# Designing a minibinder for L-2,4-diaminobutyric acid acetyltransferase

A tryptophan on a β-strand is the landmark of this site on L-2,4-diaminobutyric acid acetyltransferase from Pseudomonadota. A tyrosine and a phenylalanine lie nearby, with charged residues around them. The 69-residue binder meets this surface mainly through its first and third helices.

Target sequence: MTPDTGSPRAVLRPPEATDGTALHQLVSACPPLDENSVYCNLLQCTHFAQTSVVAQAAGNLVGAITGYLVPARRDTLFVWQVAVAQAARGQGLAQRMLHHLIARAACSEVTHLETTVTGTNDASWALFEGFARDTGSELQRSPLFEQTTHFHGQHETEVLARIGPLPQFDQRQPTTDNSVHQKENTA

Starting binder: MTEEEKQFEEAKKFIEMMLNLARGIDPNSEKAKELAERLENAKTLEELDKIQLETHLEIKRKDKEKFGQ

All structures and outcomes here are computed, and none has been verified by measurement. Each mutant is built on and compared with the template, meaning the best design so far.

## The aromatic strands and their flanks

His56Asp changes a binder histidine that rests against the target's Phe78 and Trp80. Seemingly, the mutant's predicted affinity is far lower than the template's. Asp56 keeps Phe78 but loses Trp80, and a short carboxylate is probably a poor partner for these aromatic faces.

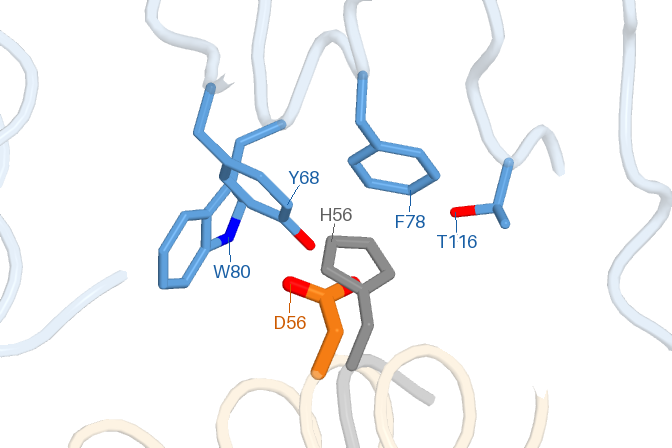
His56Asp beside Tyr68, Phe78, Trp80 and Thr116, with the old side chain gray, the new one orange and target residues blue. Each close-up shows one of several predicted models, with close polar atoms joined by dashes; the text follows the consensus of the predictions, so the two can differ.

Leu57Asp replaces a leucine lying against the target's Thr116, Leu144 and Glu158. The prediction is strongly affinity-reducing. The binder shifts, Asp57 touches Phe145 instead, and binder Lys60 loses its hydrogen bond to the Thr116 backbone. Swapping nonpolar surface for a negative charge near Glu158 is a plausible cause.

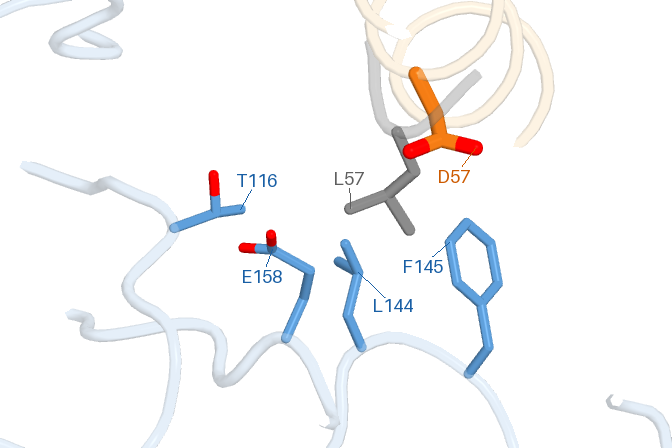
Leu57Asp with target Thr116, Leu144, Phe145 and Glu158.

Met17Phe+Leu21Val+Gln52Phe alters three contacts. On the target, Met17 touches Leu43, His47 and Phe48; Leu21 touches Tyr39, Cys40, Leu43 and Trp80; and Gln52 meets Pro71 and hydrogen-bonds to Tyr68. In the model, interaction is disfavoured. Phe52 adds Val70 and Phe78 but gives up the hydrogen bond, Phe17 touches Leu42 and Phe48, and Val21 reaches only Val38. Lost packing on helix 1 may outweigh any gain, though the edits cannot be separated.

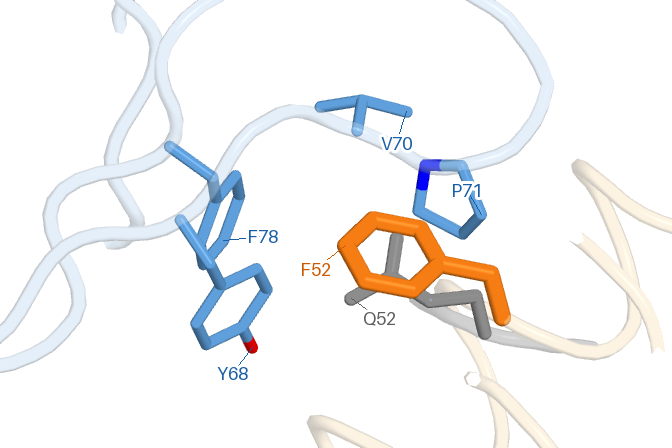
Gln52Phe with target Tyr68, Val70, Pro71 and Phe78.

## The loops at the rim

In Lys31Glu+Asp49Met+Glu54Gln, the old Asp49 sits against the target's Ala72 and forms a salt bridge with Arg73, while Lys31 and Glu54 only graze Gln147. The combination is likely very detrimental to predicted binding. The model cannot place this mutant reliably. Removing the salt bridge is a reasonable suspect, but an unproven one.

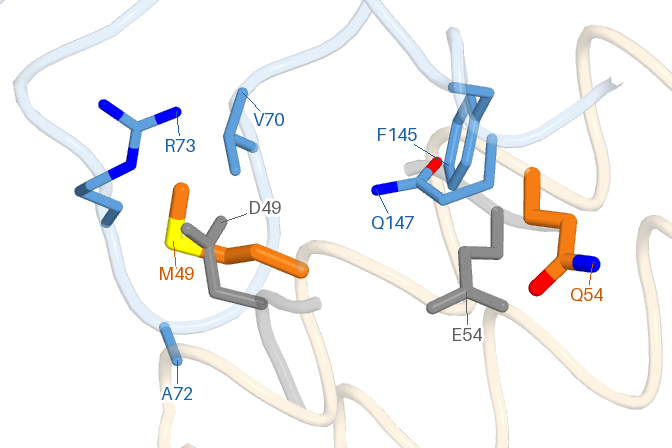
Asp49Met and Glu54Gln with target Val70, Ala72, Arg73, Phe145 and Gln147.

Lys31Arg changes only that helix 2 lysine at the edge of target Gln147. Computed affinity seems about the same. Arg31 finds no lasting partner, as suits a conservative swap on the periphery. The starting design remains the template.

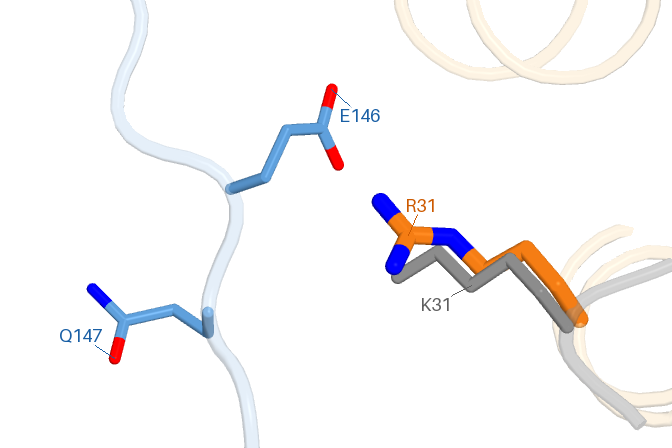
Lys31Arg with target Glu146 and Gln147.

## Across the face of helix 3

Gln52Trp replaces the glutamine that touches target Pro71 and hydrogen-bonds to Tyr68. It comes out as affinity-enhancing in the prediction and joins the template. Trp52 keeps both contacts and adds Val70 and Phe78, while binder His56 gains a hydrogen bond to Thr116. The indole probably suits this spot because it combines a broad nonpolar face with an NH donor, which phenylalanine lacks.

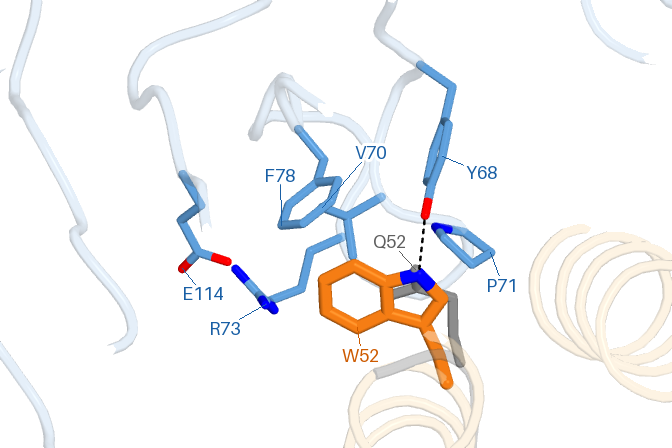
Gln52Trp with target Tyr68, Val70, Pro71, Arg73, Phe78 and Glu114.

Leu57Gln edits the leucine now seated on target Leu144 and Glu158. Interaction is expected to be heavily disfavoured. Gln57 hydrogen-bonds to Glu158 but leaves Leu144, and binder Trp52 loses Val70 and Phe78. A new hydrogen bond apparently cannot replace the nonpolar packing.

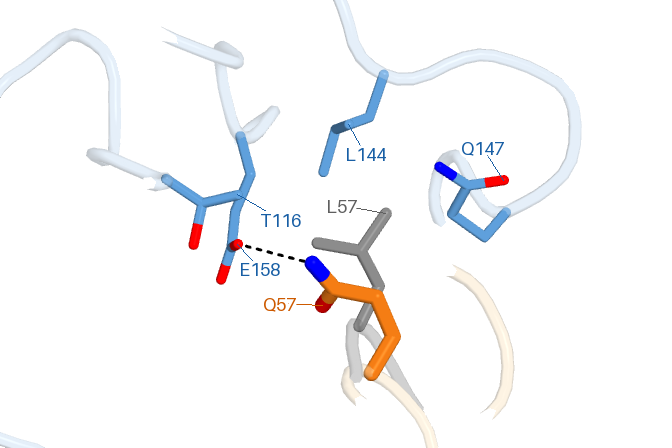
Leu57Gln with target Thr116, Leu144, Gln147 and Glu158.

Next is Gln7Asp+Leu53Ser+Lys60Ile. Gln7 hydrogen-bonds to the target's Ala72 backbone, Leu53 touches Leu144, and Lys60 pairs with Glu158 while hydrogen-bonding to Thr116, including its backbone. The set is likely to do great harm to modelled binding. No dependable pose emerges. Isoleucine cannot make any of the lysine's polar bonds, but with three contacts edited at once, the blame cannot be assigned.

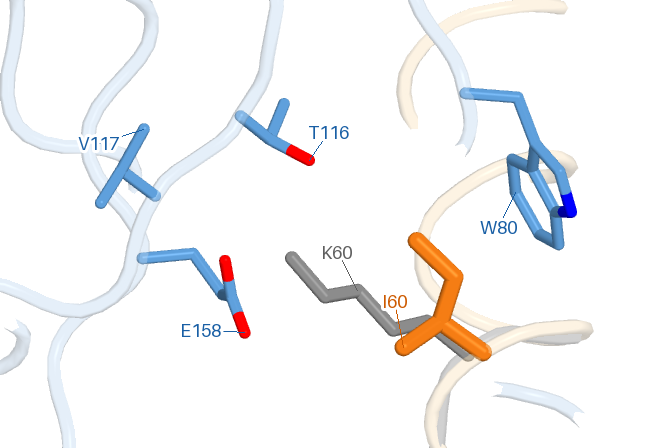
Lys60Ile, with the mutant laid onto the template's pose, beside target Trp80, Thr116, Val117 and Glu158.

Leu57Ala trims the leucine contacting target Leu144 and Glu158 to a methyl group. Predicted affinity appears far lower. Ala57 holds no steady contact, and Trp52 again loses Val70 and Phe78. Together with Asp and Gln, this suggests that position 57 needs both bulk and hydrophobicity, perhaps to keep the whole helix seated.

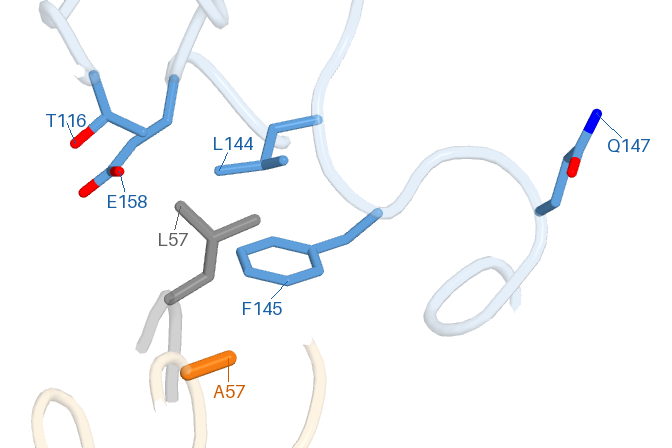
Leu57Ala with target Thr116, Leu144, Phe145, Gln147 and Glu158.

## The binder's ends and the loops they meet

Phe67Asn removes a ring near the binder's C-terminus that leans on target Glu35. The computed verdict is roughly affinity-neutral. Asn67 has no persistent contact, so the ring was probably adding little. The template keeps Phe67.

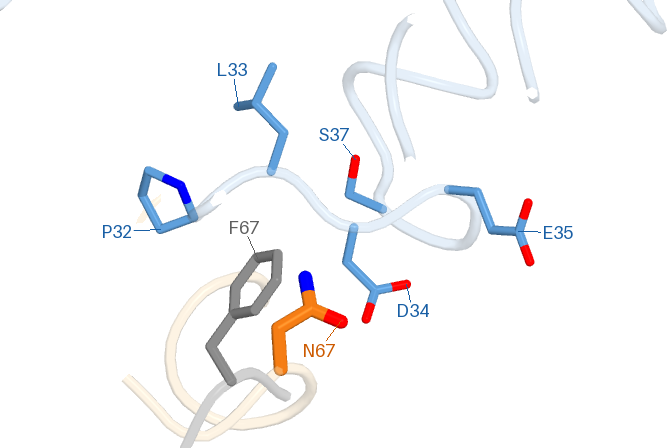
Phe67Asn with target Pro32, Leu33, Asp34, Glu35 and Ser37.

Asp63Asn neutralizes an aspartate that just brushes target Asn36. Interaction is predicted to be favoured, and the edit is carried forward. Asn63 settles against Asn36, hydrogen-bonding to it and to the Ser37 backbone. Those bonds may help, as may removing a negative charge near the target's Asp34 and Glu35.

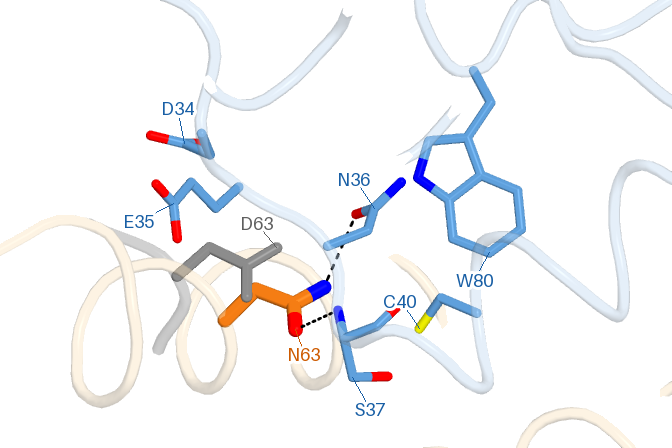
Asp63Asn with target Asp34, Glu35, Asn36, Ser37, Cys40 and Trp80.

Gln7His+Lys13Ala+Asn63Thr edits Gln7, now against target Arg74; Lys13, which has no regular partner; and Asn63, bonded to Asn36 and Ser37. The combination is likely beneficial for predicted binding and becomes the template. His7 hydrogen-bonds to the Pro71 backbone and touches Ala72 and Arg74, and binder Lys64 gains a salt bridge with Glu158. Ala13 and Thr63 make no steady contacts. No single edit can take the credit, but Asn63's bonds look dispensable here, which makes charge removal an attractive explanation for the earlier gain.

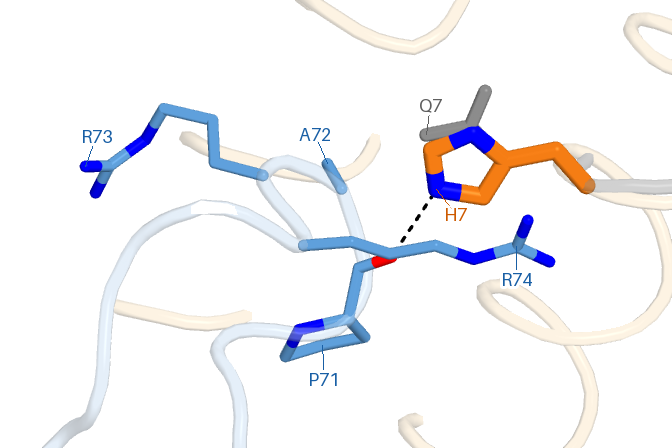
Gln7His with target Pro71, Ala72, Arg73 and Arg74.

## Around Tyr68, Pro71 and Leu144

Glu3Trp+His7Phe+Trp52Gln changes Glu3, which stays clear of the target; His7, bonded to the Pro71 backbone; and Trp52, spread over Tyr68, Val70, Pro71 and Phe78. Modelled affinity seems to drop steeply. Trp3 finds no partner, Phe7 keeps Ala72 and Arg74 but cannot make the hydrogen bond, and Gln52 gives up Val70 and Phe78. The salt bridge from binder Glu10 to Arg74 also goes. Undoing Gln52Trp probably contributes, given its predicted benefit alone.

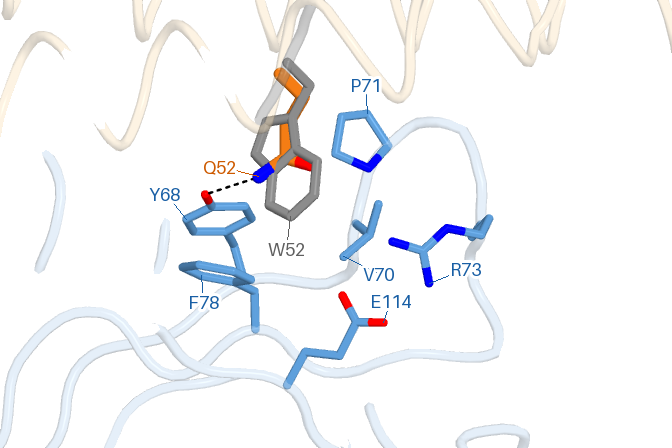
Trp52Gln with target Tyr68, Val70, Pro71, Arg73, Phe78 and Glu114.

Met18Ile puts a branched side chain where methionine touches target Tyr68 and Trp80. It is predicted to be about affinity-neutral, and Met18 stays. Ile18 merely skims Phe48, while binder Thr63 and Phe67 pick up Pro32 and Glu35. Either these compensate or the methionine's contacts matter little.

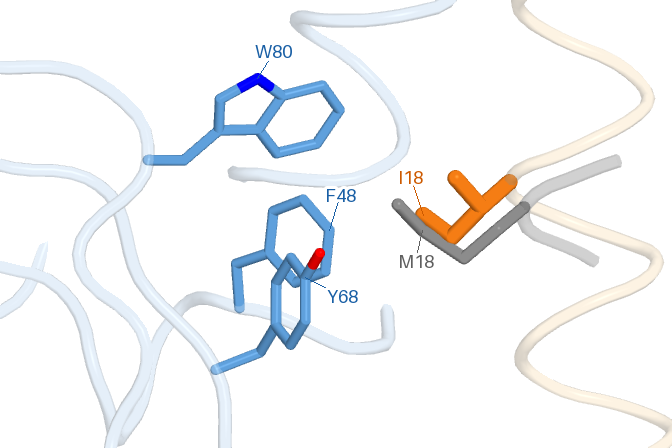
Met18Ile with target Phe48, Tyr68 and Trp80.

In Leu53Gln+Arg61Leu+Phe67Ile, the old Leu53 rests on target Leu144, Arg61 rests on Phe151, and Phe67 lightly touches Pro32, Leu33 and Asp34. Interaction is computed to be strongly disfavoured. Gln53 only grazes Arg73, Leu61 loses contact, and Ile67 sits on Pro32. Binder Trp52 also slips off Val70 and Phe78. Since position 67 tolerated asparagine, the other two edits are the likelier causes.

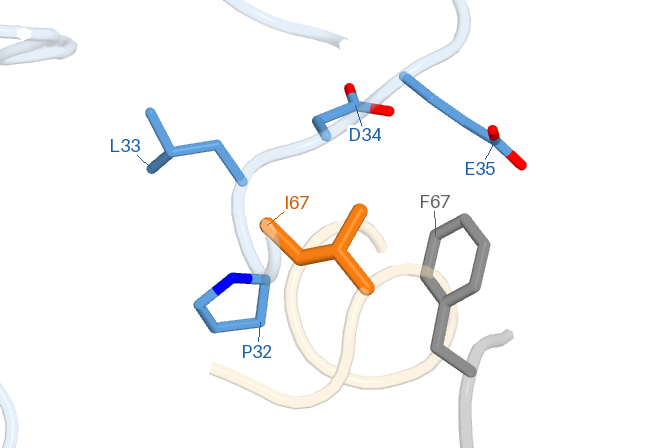
Phe67Ile, with the old binder laid onto the new pose, beside target Pro32, Leu33, Asp34 and Glu35.

## What this target wants

The best design carries Gln7His+Lys13Ala+Gln52Trp+Asp63Thr relative to the start. It is predicted to bind far better, with a confidently modelled interface.

Final binder: MTEEEKHFEEAKAFIEMMLNLARGIDPNSEKAKELAERLENAKTLEELDKIWLETHLEIKRKTKEKFGQ

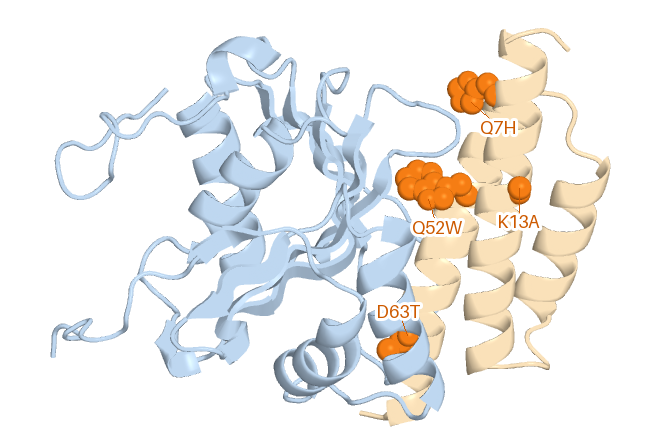
The final complex, with the target pale blue, the binder pale orange and side chains that differ from the start as orange spheres.

The predictions favor a nonpolar centre on binder helix 3, and single edits support three positions. Position 52 prefers tryptophan, which covers target Tyr68, Val70, Pro71 and Phe78 while keeping a hydrogen bond. Position 57 wants leucine-like bulk against Leu144 and Phe145. Position 56 does much better with histidine than aspartate beside Phe78 and Thr116.

Combined edits give weaker support for keeping Leu53 on target Leu144, Arg61 on Phe151, Lys60 on Thr116 and Glu158, and Asp49 opposite Arg73. The same holds on helix 1 for hydrophobic Met17 and Leu21 and a hydrogen-bonding His7. Binder Phe14 lies against Phe48, Tyr68 and Pro71 but is untested.

Position 63 appears to prefer a neutral polar side chain, while 18, 31 and 67 each tolerate the single swap tried. The predictions argue against aspartate at 56, against small or polar residues at 57, and against changes that pull Trp52 away from the target's Val70 and Phe78.